Editing an antibody Fv against bacterial glutaredoxin

Target, bacterial glutaredoxin: MSDTLELYYMPTCPFCRRVLNYMEVHNIDIPRHDITSEPTARTTLEEQGGKMQVPCLFINGKPLFESDDIITFLETAFHVNDEGDQSIQDVVQTEAGD

Starting Fv, with each chain numbered sequentially: VH: QVQLQESGPGLVKPSETLSLTCTVSGFSVTSGWQHWVRQAPGKGLEWLGVIYGKRFRDYNTPFTSRLTISVDTSKNQFSLKLSSVTAADTAVYYCAREDDLTLAHWGQGTLVTVSS VL: EIVLTQSPDFQSVTPKEKVTITCRASQSVSWLLHWYQQKPDQSPKLLIKHASTLESGIPSRFSGSGSGTDFTLTINSLEAEDAATYYCQQSLSLPFTFGQGTKLEIK

Predicted complex (target, then binder):
């Protein structure tokens, strides 16, 4: 019913770390797949993503590349800083990435 | 379709700043990862640094104090400045675009000689 | 930083023979090891990506194998046009690094 989200990443990639850090700060828990340690993750990214590029967020099986676009999607989808979502708001917006 | 071309002065005096431009076509310079690599005469390839988008830069450790990589979106170009050059900076300089986690696309290279 | 060490540094080879070039990484690079060919006065050209995937337009006599720390580039039935310098390169982490190169000459 809701969107199926899966993140494909590489731990040594700076923009992958930026997305992972954003998710940690805002308590976003979606499945993550390291393409350097999971053979199926590598194959899935190549075949379904259409190019070997990370980070990649699959949204219902459709790839979204670019860390800024991924972060923008997560902000909207998880209502980050939305008044109607009163999960714990521990203040700090991430200023990382620039 | 993807093309990169280096341009700039071929001769630079010691202690001055080496300045090169890479003009790209077939993609936006703010899309993906653009790299600089050099090769001293008769030597191997040396990675200098990368720019992603407008702001993210990472430089190889020996160059962190002397190297600046920047982008000009309006001209679809990215550039390299290397300050305080010596004869050791004489090399062919290449710009390259990353694709599929590789340096798949290279410019033709430009020789820069550091000499009095 | 990840150091890549190629072997041999230089090889003189008779046409139609098989050539192997090795690349050893100082730590695992997983499958993120790539091979380039560079002819005199030319820019490097990607031959093999991701350890073993042949780049489009590259002759099938070129192949790559390995993972982790030990990688091999193989040229089956060497042709005169294959005289060049060959480099391995890793893209697991920044800074990207290259092997020192292997120069092949034809006898």
């Amino acid at each position: 019913m809701s969107d199926t989200l899966e993140l494909y990443y590489m731990p040594t990639c700076p923009f992958c770390r930026r997305v992972l850090n954003y998710m940690e700060v805002h308590n976003i828990d979606i499945p993550r797949h390291d393409i350097t340690s999971e053979p199926t993750a590598r194959t899935t990214l190549e075949e379904q993503g259409g190019k070997m590029q990370v980070p990649c967020l699959f949204i219902n099986g459709k790839p979204l590349f670019e860390s800024d676009d991924i972060i923008t999607f997560l902000e909207t989808a998880f209502h980050v800083n939305d008044e109607g979502d009163q999960s714990i708001q521990d203040v700090v917006q991430t200023e990382a990435g620039d | 379709q993807v093309q990169l071309q280096e341009s700039g002065p071929g001769l630079v005096k010691p202690s001055e700043t080496l300045s090169l431009t890479c003009t790209v076509s077939g993609f936006s310079v703010t899309s993906g990862w653009q790299h600089w690599v050099r090769q001293a005469p008769g030597k191997g390839l040396e990675w200098l640094g990368v720019i992603y988008g407008k702001r993210f830069r990472d430089y190889n450790t020996p160059f962190t104090s002397r190297l600046t990589i920047s982008v000009d979106t309006s001209k679809n170009q990215f550039s390299l400045k290397l300050s305080s050059v010596t004869a050791a900076d004489t090399a062919v300089y290449y710009c390259a675009r990353e694709d599929d986690l590789t340096l798949a696309h290279w410019g033709q290279g430009t020789l820069v000689t550091v000499s009095s | 930083e990840i150091v890549l060490t190629q072997s041999p540094d230089f090889q003189s080879v008779t046409p139609k023979e098989k050539v192997t070039i090795t690349c050893r990484a100082s730590q695992s690079v997983s499958w993120l090891l790539h091979w380039y060919q560079q002819k005199p006065d030319q820019s490097p050209k990607l031959l093999i990506k991701h350890a073993s995937t042949l780049e489009s337009g590259i002759p099938s006599r070129f192949s790559g194998s390995g993972s982790g720390t030990d990688f091999t580039l193989t040229i089956n039935s060497l042709e005169a046009e294959d005289a060049a310098t060959y480099y391995c390169q890793q893209s697991l982490s920044l800074p990207f690094t290259f092997g020192q190169g292997t120069k092949l000459e034809i006898k």

All structures and outcomes here are computed predictions, not laboratory measurements.

Step 1. Q: Heavy-chain Thr30 has no stable contact with the target. Does editing Thr30 to Ser gain or lose predicted affinity relative to the starting design? A: It gains predicted affinity, and the variant becomes the incumbent, the best design so far. Ser30 makes no stable contact either, but heavy-chain Arg55 acquires a salt bridge to target Asp68, so the benefit may be indirect.

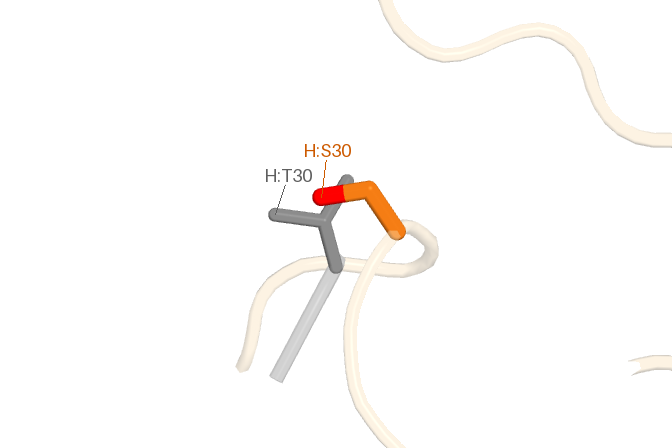
Heavy-chain Thr30 to Ser, with no target residue near enough to draw; close-ups show old side chains gray, new ones orange and target residues blue. The close-ups each come from a single predicted structure, whose polar contacts are dashed; a bond that most other predictions lack is treated as absent in the text.

Step 2. Q: Heavy-chain Arg57 grazes target Glu95, while heavy-chain Asp100 rests against target Met52 and hydrogen-bonds to its backbone. What happens if we go with Arg57 to Thr and Asp100 to Gln? A: Predicted binding gets weaker, and the incumbent stays. Thr57 has no stable contact, while Gln100 keeps both interactions. Glutamine's extra length or missing charge may matter, but either edit could be responsible.

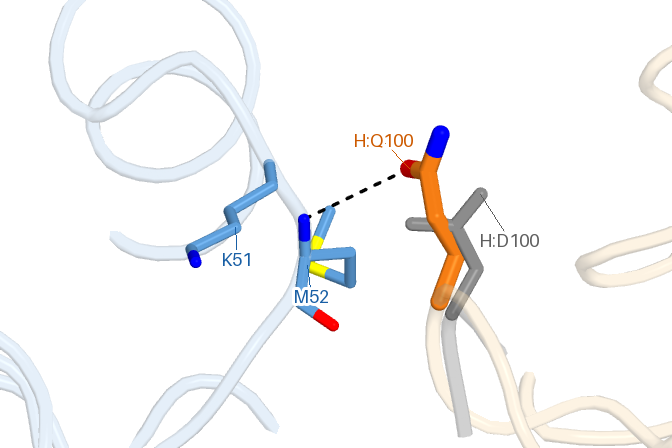
Heavy-chain Asp100 to Gln beside target Lys51 and Met52.

Step 3. Q: Up, down or flat: how does heavy-chain Asp100 to Thr alone, at that same contact with target Met52, affect predicted binding? A: Down, sharply, so the edit is dropped. The Fv can no longer be placed reliably on the target. Branched, neutral threonine probably cannot reproduce aspartate's hydrogen-bond geometry or its charge near target Lys51.

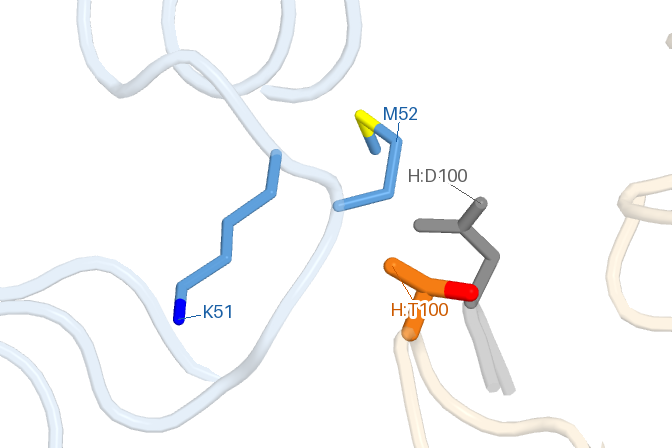
Heavy-chain Asp100 to Thr beside target Lys51 and Met52.

Step 4. Q: Heavy-chain Phe56 lies against target Pro14 and Phe15. If Phe56 to Tyr were the only difference from the incumbent, would binding remain the same? A: No, it is predicted to decrease, and the incumbent stays. Tyr56 keeps both contacts and adds target Thr94. Its hydroxyl may be poorly accommodated in this setting, though the contacts do not explain the loss.

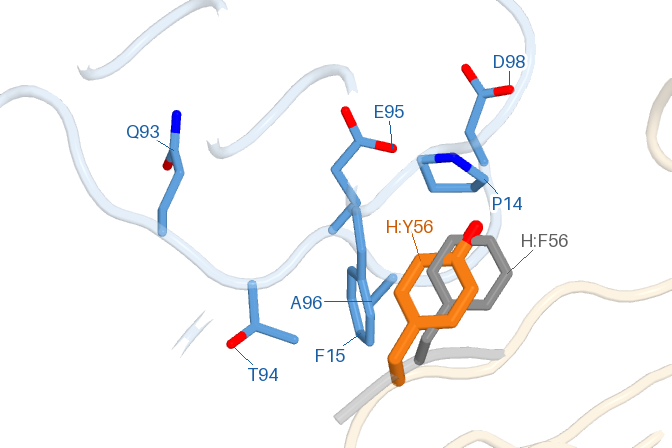
Heavy-chain Phe56 to Tyr among target residues including Pro14, Phe15 and Thr94.

Step 5. Q: Heavy-chain Lys54 has no stable contact, Arg57 brushes target Glu95, and Asp100 bonds to target Met52. What happens with Lys54 to Leu, Arg57 to Asp and Asp100 to Ser? A: Predicted binding goes far down, and nothing is kept. No dependable bound arrangement emerges. Losing Asp100 is a plausible cause, given step 3, but the other edits may contribute.

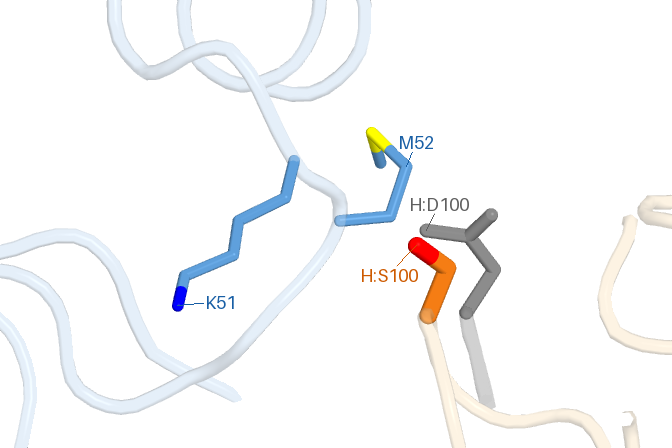
Heavy-chain Asp100 to Ser beside target Lys51 and Met52.

Step 6. Q: Heavy-chain Lys54 lacks a stable contact, while heavy-chain Arg55 forms a salt bridge with target Asp68 but sits near positive target Arg18. Light-chain Trp31 covers target Ile35, Arg42 and Met52 and hydrogen-bonds to the Ile35 backbone. Is it true, as my colleague thinks, that combining Lys54 to Asp, Arg55 to Glu and Trp31 to Phe weakens binding? A: No, predicted binding is stronger, and all three edits join the incumbent. Asp54 has no stable contact, and Glu55 meets target Phe15, though near negative Asp68. Phe31 keeps the packing without the hydrogen bond, and light-chain Leu32 now reaches target Met10. Relief of repulsion from Arg18 or a snugger light-chain fit may outweigh the lost bonds, but no edit is isolated.

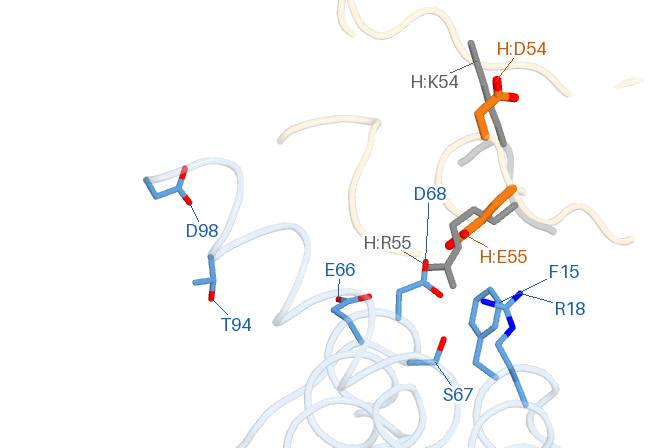
Heavy-chain Arg55 to Glu and Lys54 to Asp, with target residues including Phe15, Arg18 and Asp68.

Step 7. Q: Heavy-chain Phe56 touches target Pro14 and Phe15, and light-chain Leu94 has no lasting contact. Does pairing Phe56 to Tyr with Leu94 to Phe gain or lose affinity? A: It gains predicted affinity, and both edits carry forward. Tyr56 keeps both partners, and Phe94 has no lasting contact. Heavy-chain Asp100 stops packing against target Met52 but retains its hydrogen bond. These contacts do not explain the gain; the contrast with step 4 may reflect Phe94 or the edits from step 6.

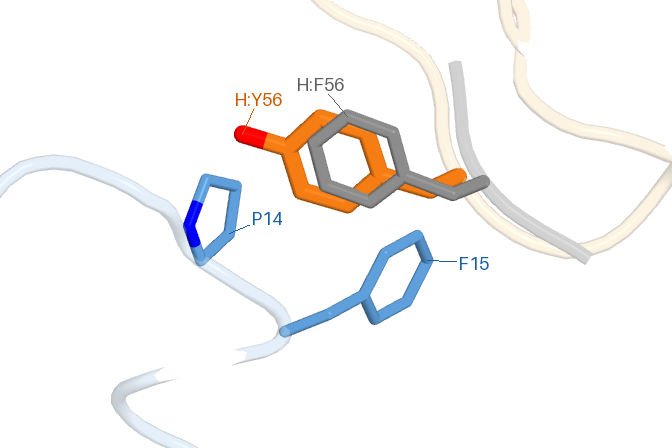
Heavy-chain Phe56 to Tyr beside target Pro14 and Phe15.

Step 8. Q: Heavy-chain Tyr52 leans on target Phe15 and hydrogen-bonds to target Glu66, while heavy-chain Asp100 bonds to the target Met52 backbone. What happens if we choose Tyr52 to Ala and Asp100 to Tyr? A: Predicted binding gets much weaker, so the incumbent holds. The modelled placement is uncertain. Alanine probably leaves a gap at Phe15, while tyrosine may crowd Met52.

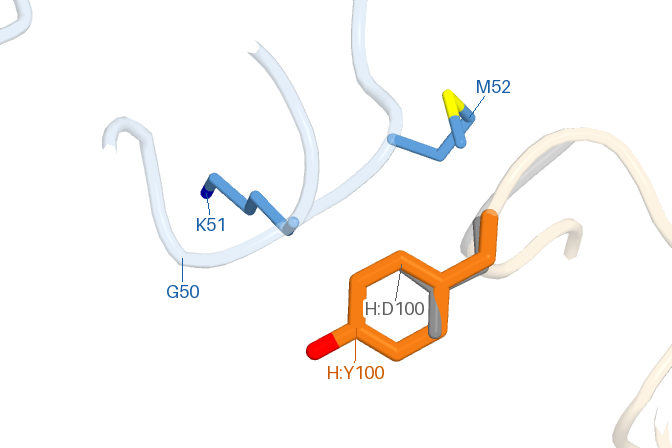
Heavy-chain Asp100 to Tyr beside target Gly50, Lys51 and Met52.

Step 9. Q: Heavy-chain Tyr52 and Tyr56 together engage target Pro14, Phe15 and Glu66, and heavy-chain Asp100 engages target Met52. Up, down or flat with Tyr52 to Asn, Tyr56 to Leu and Asp100 to Asn? A: Far down in predicted binding, and the edits are discarded. No trustworthy complex emerges. Removing both rings likely strips packing from Phe15, and asparagine lacks aspartate's charge despite its similar shape.

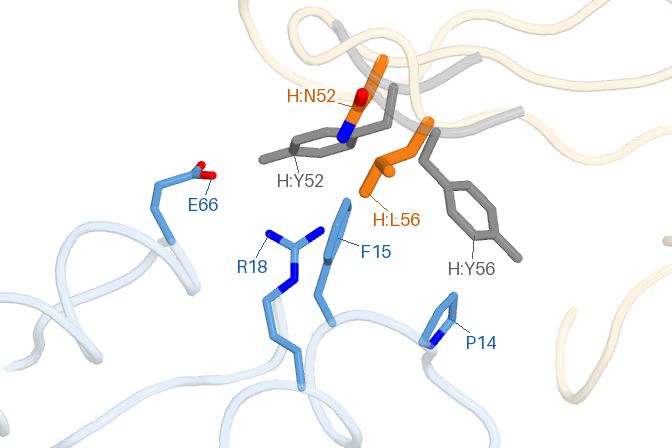
Heavy-chain Tyr56 to Leu and Tyr52 to Asn, overlaid on the earlier design's pose, with target Pro14, Phe15, Arg18 and Glu66.

Step 10. Q: Heavy-chain Tyr52 contacts target Phe15 and Glu66, heavy-chain Glu55 touches Phe15, and light-chain Ser91 grazes target Met10. If Tyr52 to Phe, Glu55 to Asp and Ser91 to Met were the only differences, would binding remain the same? A: No, it is predicted to decrease, and the incumbent remains. Phe52 keeps Phe15 but loses the Glu66 hydrogen bond. Asp55 trades Phe15 for a salt bridge to target Arg18, still near target Asp68, and Met91 has no stable contact. The lost hydroxyl and packing may outweigh the new bridge.

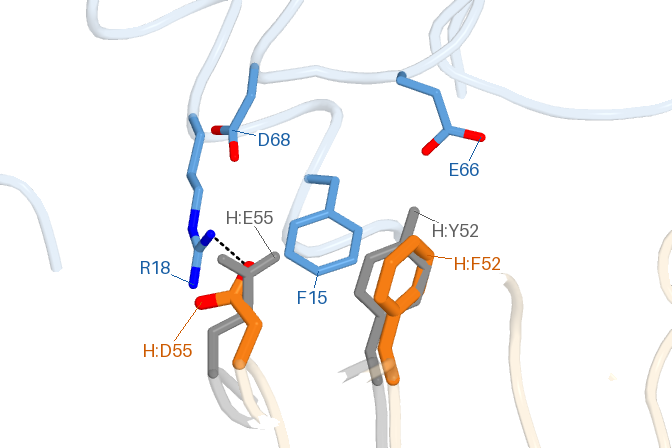
Heavy-chain Glu55 to Asp and Tyr52 to Phe, with target Phe15, Arg18, Glu66 and Asp68.

Step 11. Q: Heavy-chain Glu55 touches target Phe15, Tyr56 touches target Pro14 and Phe15, and Leu101 rests on target Met52. What happens with Glu55 to Leu, Tyr56 to His and Leu101 to Val? A: Predicted binding falls steeply, and none is retained. The bound position is unresolved. A smaller, more polar ring and a shorter aliphatic side chain may loosen both hydrophobic patches at once.

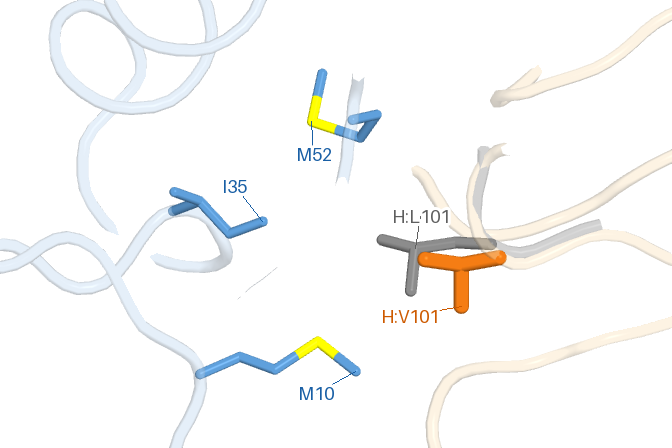
Heavy-chain Leu101 to Val, overlaid on the earlier design's pose, with target Met10, Ile35 and Met52.

Step 12. Q: Heavy-chain Tyr56 covers target Pro14 and Phe15, heavy-chain Asp100 bonds to target Met52, and light-chain Ser91 brushes target Met10. Is my colleague right that Tyr56 to Ser, Asp100 to Ser and Ser91 to Arg together weaken binding? A: Yes, predicted binding is far poorer, and the incumbent stands. Ser56 loses its contacts, Ser100 touches Met52 without the hydrogen bond, and Arg91 only skims Met10. The missing ring and bond are the likely causes.

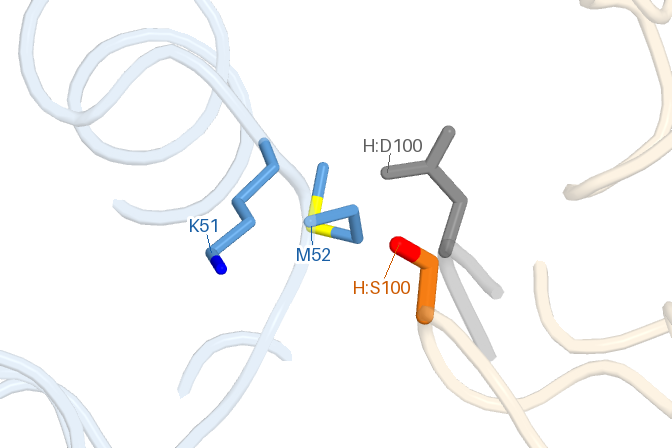
Heavy-chain Asp100 to Ser beside target Lys51 and Met52.

Step 13. Q: Heavy-chain Trp33 meets target Phe15, Tyr56 meets target Pro14 and Phe15, and Leu101 meets target Met52. Does combining Trp33 to Ile, Tyr56 to Trp and Leu101 to Val gain or lose affinity? A: It loses much predicted affinity and is set aside. All three positions keep their partners, and Val101 adds a backbone-to-backbone hydrogen bond with Met52. However, light-chain Leu92 and Ser93 lose their packing against target Thr36 and Thr12, respectively, suggesting that the resized side chains shift how the Fv sits.

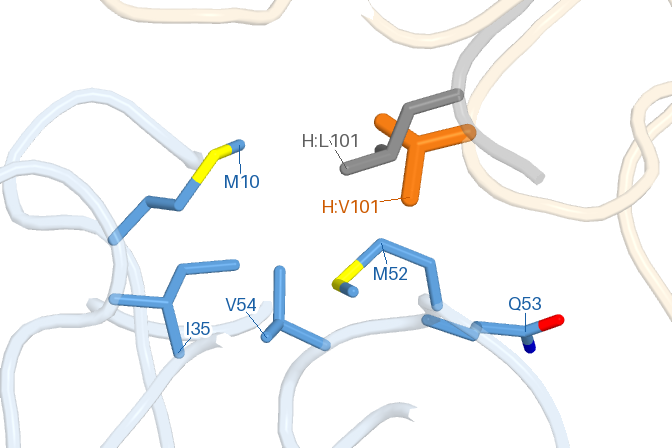
Heavy-chain Leu101 to Val among target residues including Met10, Ile35 and Met52.

Step 14. Q: Heavy-chain Glu55 touches target Phe15, and heavy-chain Asp100 bonds to target Met52. Light-chain Leu92 touches target Thr36 and bonds through its backbone to target Thr12. What happens if we go with Glu55 to Lys, Asp100 to His and Leu92 to Ala? A: Predicted binding gets far weaker, leaving the incumbent unchanged. There is no reliable placement to inspect. Losing Asp100 may dominate, though lysine could repel target Arg18 and alanine offers less packing surface.

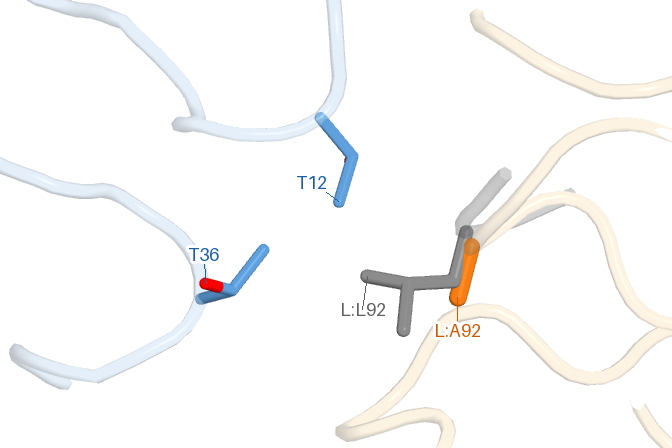
Light-chain Leu92 to Ala, overlaid on the earlier design's pose, with target Thr12 and Thr36.

Step 15. Q: Light-chain Ser30 touches target Thr36 and hydrogen-bonds to its backbone. Light-chain His50 lies against target Met52 and bonds through its own backbone to target Arg42. Up, down or flat with Ser30 to Glu and His50 to Leu? A: Predicted binding is far down, and neither edit is kept. The complex is too uncertain to show new contacts. Glutamate may be too long for serine's close approach, and leucine may fit Met52 less well than a flat ring.

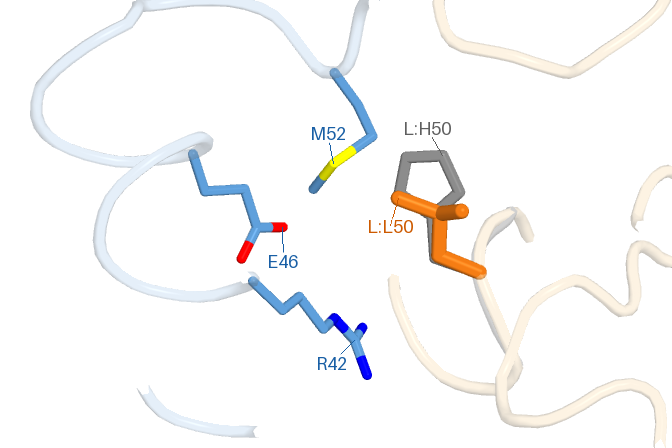
Light-chain His50 to Leu, overlaid on the earlier design's pose, with target Arg42, Glu46 and Met52.

The best design overall is the incumbent from step 7: VH: QVQLQESGPGLVKPSETLSLTCTVSGFSVSSGWQHWVRQAPGKGLEWLGVIYGDEYRDYNTPFTSRLTISVDTSKNQFSLKLSSVTAADTAVYYCAREDDLTLAHWGQGTLVTVSS VL: EIVLTQSPDFQSVTPKEKVTITCRASQSVSFLLHWYQQKPDQSPKLLIKHASTLESGIPSRFSGSGSGTDFTLTINSLEAEDAATYYCQQSLSFPFTFGQGTKLEIK

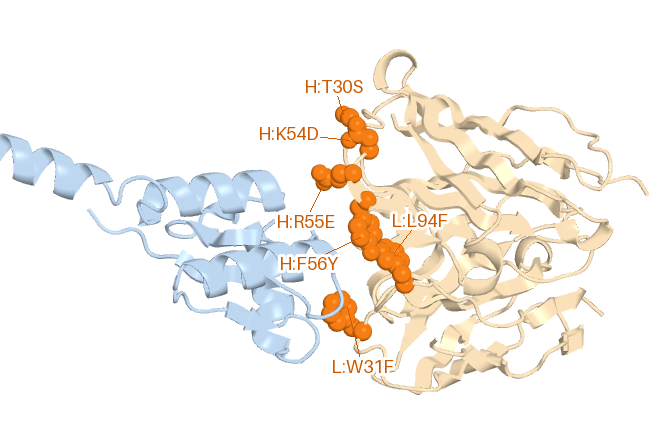
The final complex, with the target pale blue, the binder pale orange and side chains that differ from the start as orange spheres.

This design carries heavy-chain Ser30, Asp54, Glu55 and Tyr56, plus light-chain Phe31 and Phe94. Its interface is confidently modelled, and its predicted binding is far better than the starting design's.

At target Pro14 and Phe15, the predictions favor an aromatic cluster of heavy-chain Trp33, Tyr52 and Tyr56, with Tyr52 also bonding to target Glu66. Whether Tyr or Phe suits position 56 appears to depend on context. Heavy-chain position 55 lies between opposite target charges, Arg18 and Asp68, where glutamate reaching Phe15 may be worth more than a salt bridge.

Around target Met52, they favor heavy-chain Asp100 for the backbone hydrogen bond, with packing from heavy-chain Leu101 and the rings of light-chain Phe31 and His50. Small, polar light-chain Ser30 and Ser93 and hydrophobic light-chain Leu32 and Leu92 complete the contacts with target Met10, Thr12 and Thr36.

The predictions argue most clearly against replacing heavy-chain Asp100. More tentatively, because those edits come in groups, they disfavor removing the aromatic rings, shortening the contacting leucines, or replacing light-chain Ser30 and His50 together.